The target is a polymerase nucleotidyl transferase domain-containing protein from Nitrospirota, possibly just one domain of it. Its site combines a hydrophobic helical patch around leucine and valine side chains with a neighbouring strand and loops rich in acidic and polar residues.

Target sequence: MEVKKTIDIQKLIKICRRHKINFLAIFGSYARGDYSEKSDLDLLIRFSEEVDDEITLLDFVGIEQELSEELQVKVDLLTEDSISPYIKKYIMDDLKVIYNEG

Starting design, an 83-residue minibinder: MSEEEKYVEALRVYLRKLRKGYPGAKFLKRFLVKIVEEGVDPEINKKIIEIVKKILEVVKEQPEYEESDEEFLERIIKKLKEQ

The predicted pose of the binder on its target:
Amino acid sequence: MEVKKTIDIQKLIKICRRHKINFLAIFGSYARGDYSEKSDLDLLIRFSEEVDDEITLLDFVGIEQELSEELQVKVDLLTEDSISPYIKKYIMDDLKVIYNEG
Amino acid sequence: MSEEEKYVEALRVYLRKLRKGYPGAKFLKRFLVKIVEEGVDPEINKKIIEIVKKILEVVKEQPEYEESDEEFLERIIKKLKEQ
Repeated sequence: MEVKKTIDIQKLIKICRRHKINFLAIFGSYARGDYSEKSDLDLLIRFSEEVDDEITLLDFVGIEQELSEELQVKVDLLTEDSISPYIKKYIMDDLKVIYNEG
Repeated sequence: MSEEEKYVEALRVYLRKLRKGYPGAKFLKRFLVKIVEEGVDPEINKKIIEIVKKILEVVKEQPEYEESDEEFLERIIKKLKEQ
């Protein structure tokens, strides 16, 4: 029996809140429960209005890298307002909300 | 990795996301404006131009992008070449 990797949810929440992320959800294979050791951890987020106008691509990639390093899994970070309408429907079908403060 | 090499890597990450059908332009636009305004080492600048050209190529091929997205990227490339 293969031992399934688990995600430190409390660490995930702590890091996201430090970066003023007020909406956090998991989607994809981790949300469905059919993930493997090679699966990305797919996260959908929203930054608070306080910081959203200041975040650059460098900041965004830096947060993704921090999450990947701290959780020891490849994180694929997406924002609600950056996904195309074409794929948004598929993401929403699998969505598991961790917290929503806004 | 140097600060400016991180700029190149961030753009490569964006290109990979874009190729998955994950369009999202605001972080990119804000970042590219800052690069143009600040300037970077000529070798890094050349790498940035090449990646932005690849981003433009993908944007031209995807129906969900607007002409204004193409025009912005073309303007960025022009300004970077003038550096």

Every structure and binding outcome here is computed, and none is measured. The binder meets the site mainly with its first two helices and the loop between them. Each trial makes one or more swaps in the current lead, the best design so far. Swaps always refer to binder residues.

## Trial 1: Pro23Gly

I'd call Pro23Gly a predicted winner for binding the target. In the loop between the helices, proline only grazes the target's Ser82 and Ser84. Glycine forms a backbone hydrogen bond with Ser82, a role the binder's Gly24 holds in the starting design. Removing the ring frees a backbone NH and lets the loop flex, which may improve the fit. Although the binder's Arg30 loses some packing against target Ile55, this variant becomes the current lead.

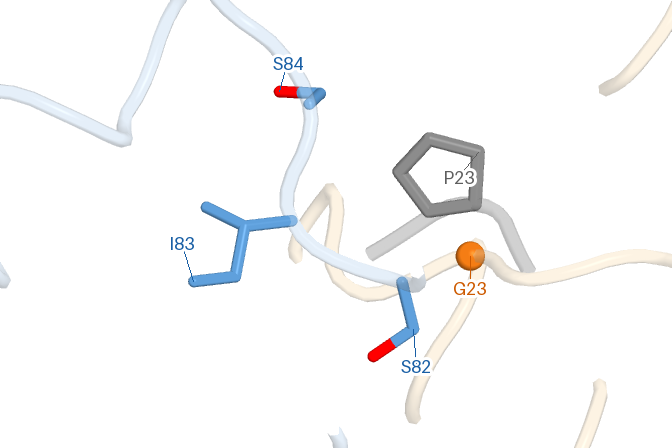
Pro23Gly near target Ser82 and Ser84, with the old side chain gray, the new one orange and target residues blue. The close-ups each come from a single predicted structure, whose polar contacts are dashed; only those that persist from model to model count as bonds in the text.

## Trial 2: Ala10Met, Lys20Ile, Gly24Asn

Predicted affinity class for Ala10Met, Lys20Ile and Gly24Asn: severely compromised. Met10, in helix 1, touches the same target residues as alanine: Leu57, Leu58 and Val61. Asn24 adds hydrogen bonds to target Thr79 and Asp81. However, the binder's positions 20 and 17 lose their salt bridges to target Asp76, and Gly23 loses its backbone bond. Those losses may outweigh the gains.

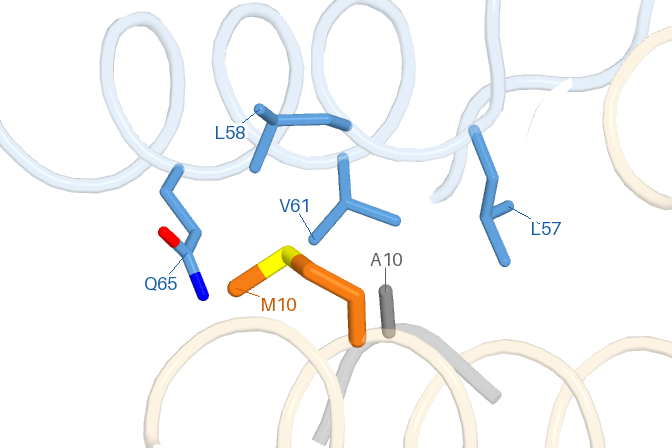
Ala10Met beside target Leu57, Leu58 and Val61.

## Trial 3: Ala10Met, Lys20Arg, Phe27His

Of the two, the current lead and the Ala10Met, Lys20Arg, Phe27His variant, the better predicted binder is the lead, by far. The variant cannot be placed reliably on the target. Arginine preserves the charge at 20, so suspicion falls more on the larger Met10 and the polar His27. The latter replaces a helix 2 ring nestled among target Phe47, Ile55, Leu57 and Phe60.

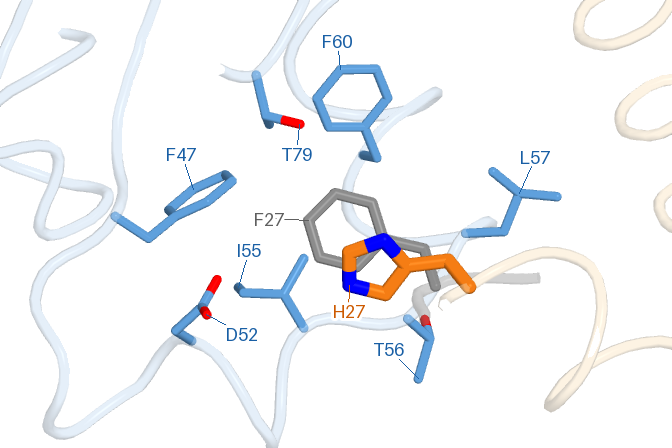
Phe27His among target Phe47, Ile55, Leu57 and Phe60.

## Trial 4: Ala10Phe

I'd call Ala10Phe a heavy loser for predicted binding. This swap alone leaves the binding arrangement uncertain. Alanine sits close against target Leu57, Leu58 and Val61, where an aromatic ring probably has no room. A hydrophobic surface does not always reward a bigger hydrophobic side chain.

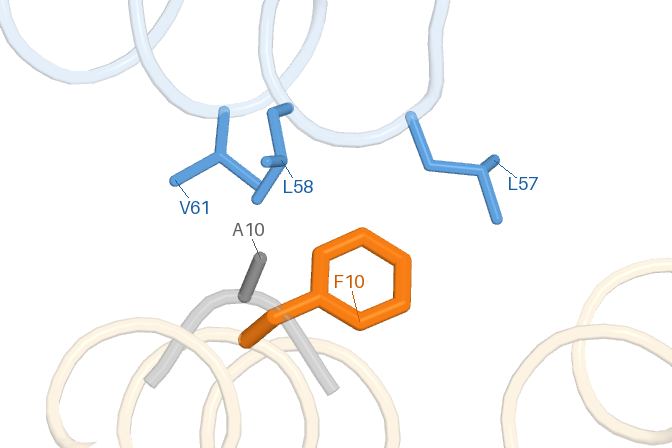
Ala10Phe facing target Leu57, Leu58 and Val61.

## Trial 5: Tyr22Asn, Gly23Glu, Pro63Thr

Predicted affinity class for Tyr22Asn, Gly23Glu and Pro63Thr: compromised. All three lie in loops. Asn22 trades tyrosine's contacts with target Leu78 and Ile87 for one with Ser82, and Thr63 gives up proline's contact with target Tyr86. Glu23 keeps the backbone bond to Ser82, so lost hydrophobic contact is a plausible cause.

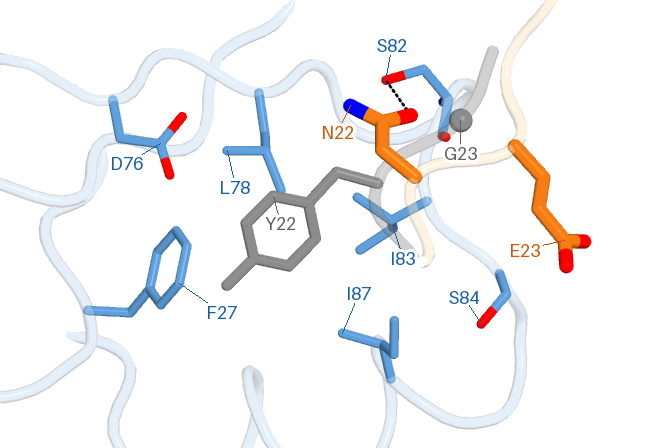
Tyr22Asn and Gly23Glu near target Leu78, Ser82 and Ile87.

## Trial 6: Leu11Ala

Between the current lead and the Leu11Ala variant, the lead is predicted to bind better. Either side chain at this helix 1 position only brushes target Leu57, so the contacts don't explain the drop. Leucine may help support the binder's own fold.

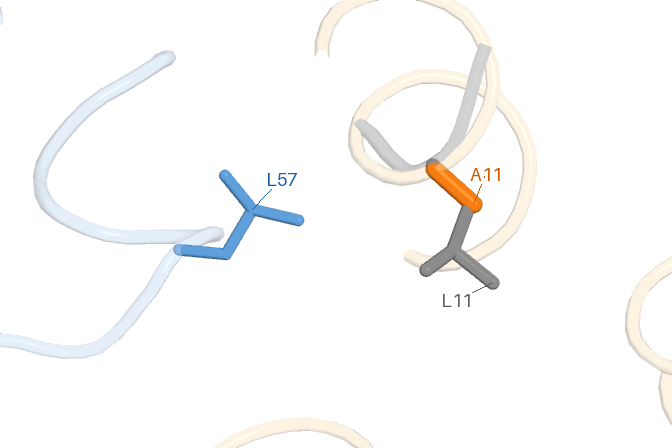
Leu11Ala near target Leu57.

## Trial 7: Leu11Ala, Leu28Val, Phe31Tyr

I'd call Leu11Ala with Leu28Val and Phe31Tyr a predicted loser by a wide margin. In helix 2, Val28 loses a faint contact with target Leu57, and Tyr31 keeps Leu57 but leaves Leu58. The binder's Phe27 also parts from target Phe47. Leu11Ala is unfavorable alone, and the other swaps seem to add to the cost.

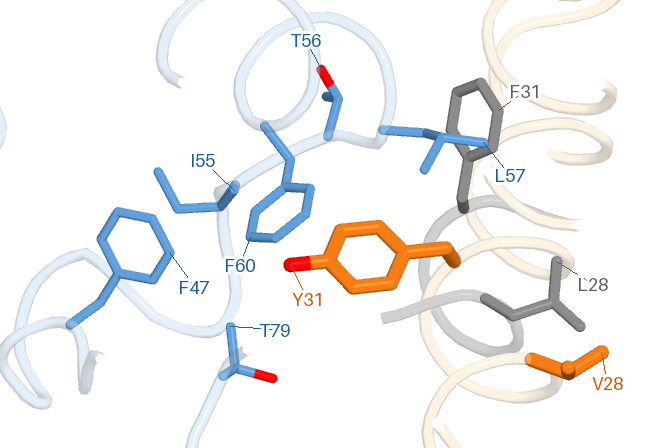
Phe31Tyr and Leu28Val near target Leu57 and Phe60, with the old binder laid onto the new pose.

## Trial 8: Phe27Tyr, Leu28Arg, Glu64Asp

Predicted affinity class for Phe27Tyr, Leu28Arg and Glu64Asp: compromised. Tyr27 gains a hydrogen bond to target Asp52 but loses contact with Phe47, Thr56, Leu57 and Phe60, including the backbone bond to Leu57. Satisfying the hydroxyl may pull the ring from its hydrophobic seat. Arg28 makes no lasting contact, while the binder's loop residue 64 still touches target Pro85.

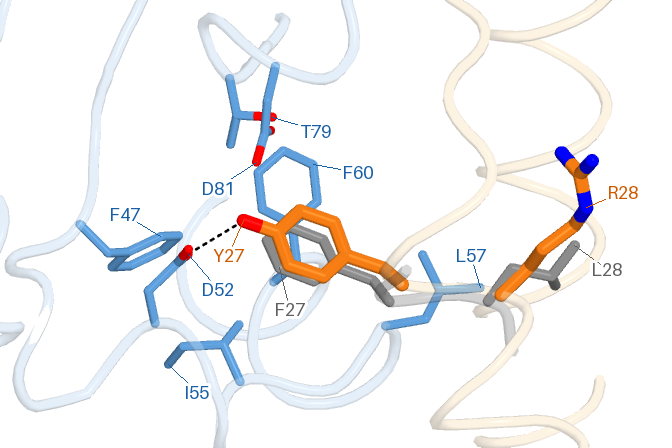
Phe27Tyr and Leu28Arg near target Asp52, Ile55, Leu57 and Phe60.

## Trial 9: Glu9Phe, Ala10Ser, Phe27Ile

Of the current lead and the Glu9Phe, Ala10Ser, Phe27Ile variant, the better predicted binder is the variant. Phe9 reaches from helix 1 to target Val61 and Gln65, where glutamate made no lasting contact. Ser10 stays small, keeping Leu57 and Val61 but not Leu58. Ile27 gives up target Phe47 and Thr79 yet retains Ile55, Thr56, Leu57, Phe60 and the backbone bond. No single swap can take the credit, and all three enter the current lead.

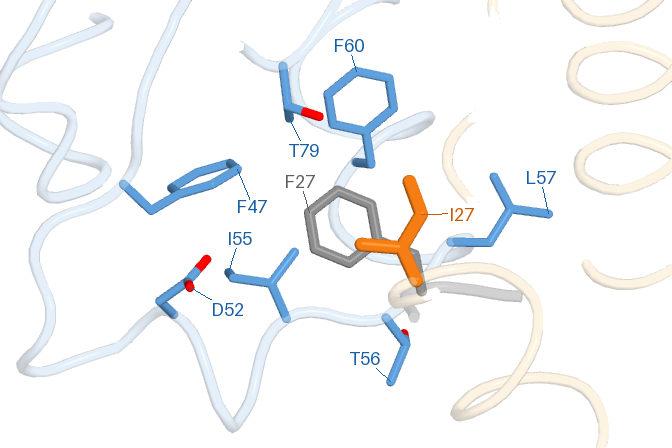
Phe27Ile among target Ile55, Thr56, Leu57 and Phe60.

## Trial 10: Lys6Arg, Lys17Gln, Lys20Met

I'd call Lys6Arg, Lys17Gln and Lys20Met together a major predicted loser. In helix 1, Lys17 forms salt bridges with target Glu64 and Asp76 and a hydrogen bond to the Leu77 backbone, while Lys20 also pairs with Asp76. Gln17 manages only a hydrogen bond to Glu64, and Met20 makes no stable contact. Position 6 skims target Leu58 either way, so the missing charges are the likely cause.

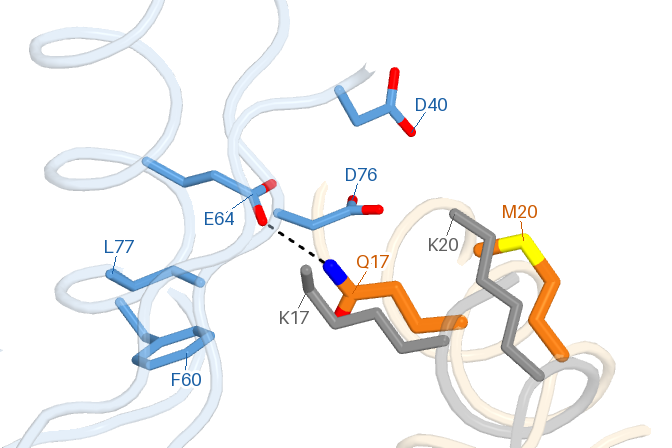
Lys17Gln and Lys20Met near target Glu64, Asp76 and Leu77.

## Trial 11: Phe31Leu

Predicted affinity class for Phe31Leu: essentially unaltered. Leucine keeps target Leu57 and loses Leu58, which the binder's Ser10 picks up. Contacts with target Thr56 and Ser84 also appear elsewhere. An aromatic ring seems unnecessary here, but the current lead keeps Phe31.

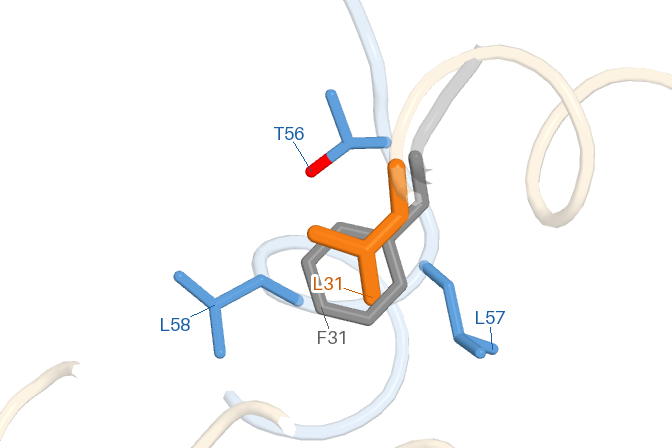
Phe31Leu beside target Leu57 and Leu58.

## Trial 12: Val13Pro, Lys20Ile, Phe31Asp

Set against the Val13Pro, Lys20Ile, Phe31Asp variant, the current lead is by far the better predicted binder. No dependable complex emerges for the variant, and each swap is suspect. Proline may distort helix 1 where valine meets target Val61, isoleucine cannot pair with target Asp76, and aspartate brings a charge to a spot facing the target's leucines.

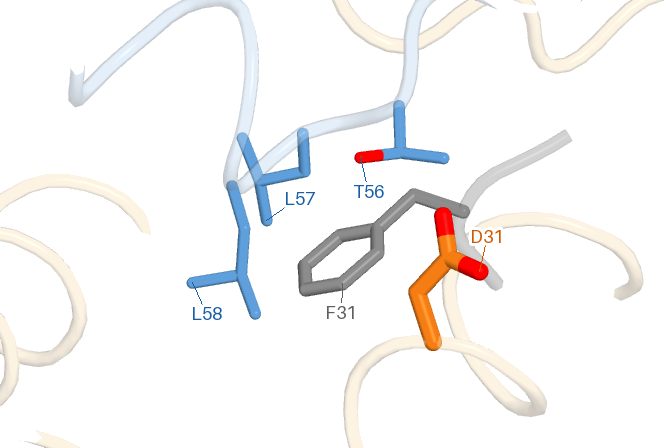
Phe31Asp near target Leu57 and Leu58.

## Trial 13: Val13Ala, Lys17Met, Arg30Gln

I'd call Val13Ala with Lys17Met and Arg30Gln a severe loser for predicted binding. The variant's position on the target is unresolved. The swaps shrink the side chain facing target Val61, remove Lys17's charge, and replace the helix 2 arginine that hydrogen-bonds to the backbone of target Asp52 and Ile55. Any of these could matter.

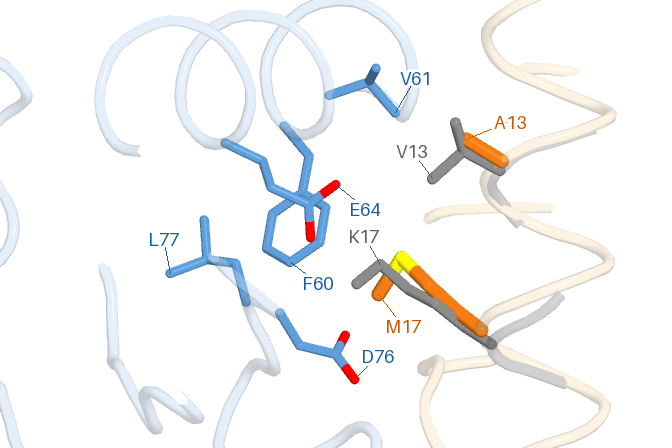
Lys17Met and Val13Ala near target Val61, Glu64 and Asp76, with the variant laid onto the earlier design's pose.

## Trial 14: Ser10Asp, Val13Met, Gly23Tyr

Predicted affinity class for Ser10Asp, Val13Met and Gly23Tyr: badly compromised. The modelled complex is too uncertain to read contacts from. Asp10 would put a charge against target Leu57 and Val61, Met13 might crowd Val61, and Tyr23 might strain the loop beside target Ser82.

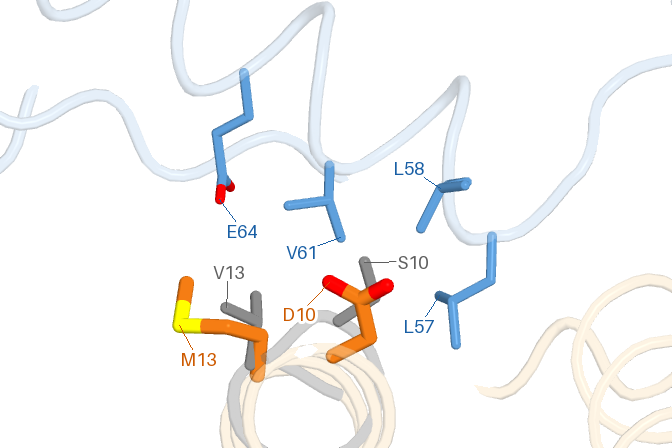
Ser10Asp and Val13Met near target Leu57 and Val61.

## Trial 15: Gly21Lys

Of the current lead and the Gly21Lys variant, the lead is predicted to bind far better. The variant finds no convincing placement, although Gly21 only lightly touches target Ser84 and Ile87. The loop may need a backbone shape that glycine adopts easily, or there may be no space for a side chain.

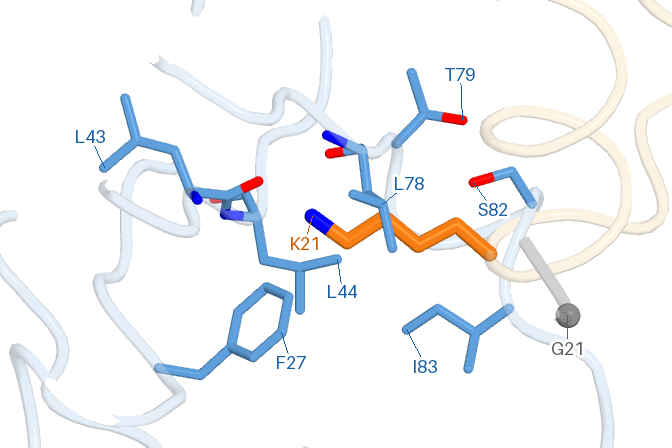
Gly21Lys near target Leu78, Thr79 and Ser82, with the variant laid onto the earlier design's pose.

## Trial 16: Lys6Arg, Tyr22Val, Gly24Asp

I'd call Lys6Arg, Tyr22Val and Gly24Asp together a predicted winner. Arg6 now rests against target Leu58. Val22 keeps a hydrophobic contact with Leu78 while trading Ile87 for Ser82. Asp24 hydrogen-bonds to target Thr79 and lies against Asp81 and Ser82, despite sharing Asp81's negative charge. Asn24 makes similar contacts in trial 2, so these alone don't guarantee a gain. The whole set joins the current lead.

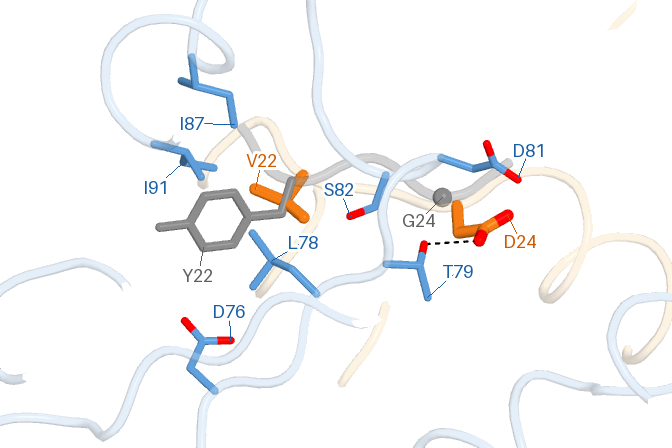
Tyr22Val and Gly24Asp near target Leu78, Thr79, Asp81 and Ser82.

## Trial 17: Phe9Glu, Ser10Ala, Ile27Leu

Predicted affinity class for Phe9Glu, Ser10Ala and Ile27Leu: about unaltered. Glu9 gives up target Val61 and Gln65, Ala10 regains Leu58, and Leu27 reproduces isoleucine's contacts. With positions 9 and 10 back at their starting residues, neither Phe9 nor Ser10 looks essential. The current lead stays.

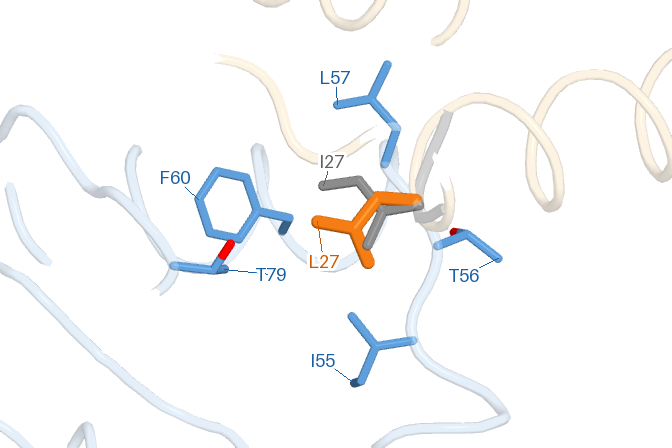
Ile27Leu among target Ile55, Thr56, Leu57 and Phe60.

## Trial 18: Arg6Glu, Leu28Trp, Glu64Asp

Between the current lead and the Arg6Glu, Leu28Trp, Glu64Asp variant, the prediction strongly favors the lead. The variant has no trustworthy docked arrangement. Glu6 reverses the charge beside target Leu58, Trp28 adds bulk near Leu57, and Asp64 shortens a side chain touching target Ser84. Their effects cannot be separated.

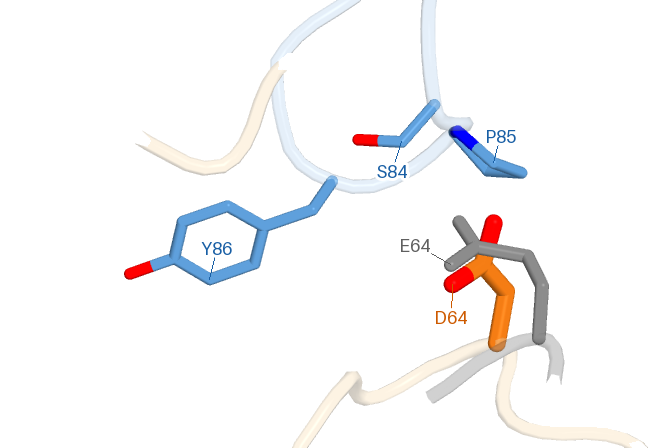
The binder's Glu64Asp near target Ser84, Pro85 and Tyr86.

## Trial 19: Ser10Ala, Val13Ala, Arg30Lys

I'd call Ser10Ala with Val13Ala and Arg30Lys a predicted loser, and by a lot. Ala13 hardly reaches target Val61, and Ala10 touches only Leu57. Lys30 bonds to the backbone of target Asp53 but not to Asp52 or Ile55, which arginine's broader tip also reaches. The binder's Arg6 and Asp24 lose their contacts with target Leu58 and Thr79, respectively. Alanine at 10 is tolerated elsewhere, pointing to positions 13 and 30.

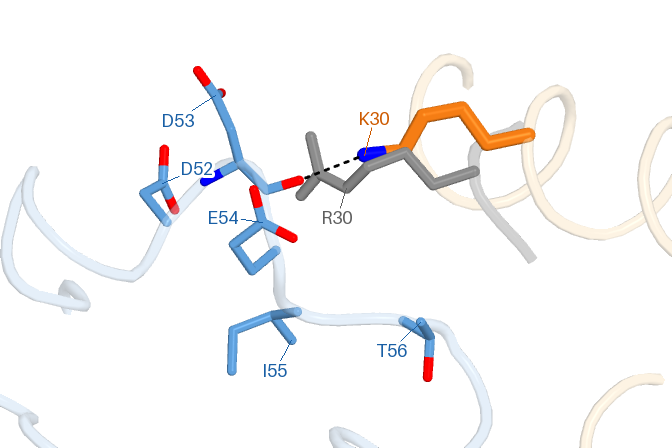
Arg30Lys beside target Asp52, Asp53 and Ile55.

## What this target wants

The best design comes from trial 16 and carries Lys6Arg, Glu9Phe, Ala10Ser, Tyr22Val, Pro23Gly, Gly24Asp and Phe27Ile. It is predicted to bind far better than the start, with a confidently modelled interface.

Final design: MSEEERYVFSLRVYLRKLRKGVGDAKILKRFLVKIVEEGVDPEINKKIIEIVKKILEVVKEQPEYEESDEEFLERIIKKLKEQ

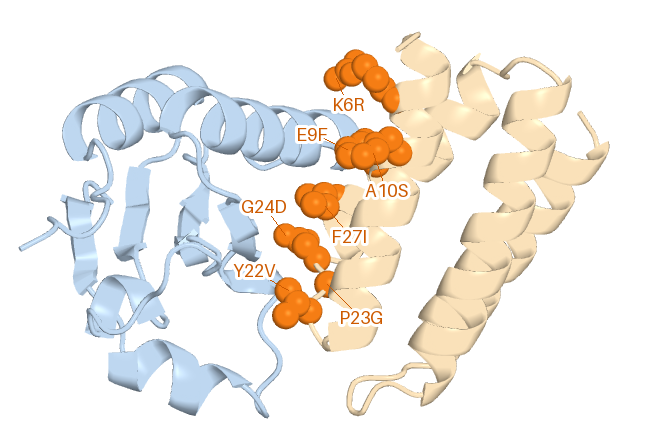
The final complex, with the target pale blue, the binder pale orange and side chains that differ from the start as orange spheres.

Against the target's hydrophobic patch of Leu57, Leu58, Phe60 and Val61, the predictions favor a close fit. That means alanine or serine at binder position 10, valine at 13, isoleucine or leucine at 27, and phenylalanine or leucine at 31. The binder's Arg6, Tyr7 and Tyr14 complete this face, and Phe9 appears optional.

Around the patch, they favor positive side chains: Lys17 for target Glu64 and Asp76, Lys20 for Asp76, and Arg30 for the backbone of Asp52, Asp53 and Ile55. Lys26, never varied, pairs with target Asp52 and Asp81. In the binder's loop, they favor glycine at 21 and 23, a hydrophobic residue at 22 against target Leu78, and, in that company, Asp24 beside target Thr79.

The predictions argue against bulk at binder position 10, lysine at 21 and trimming Leu11, each tested alone. With less certainty, since these swaps come in groups, they also disfavor polar groups at 27 or 31, a charge at 10, and replacing Val13, Lys17, Lys20 or Arg30.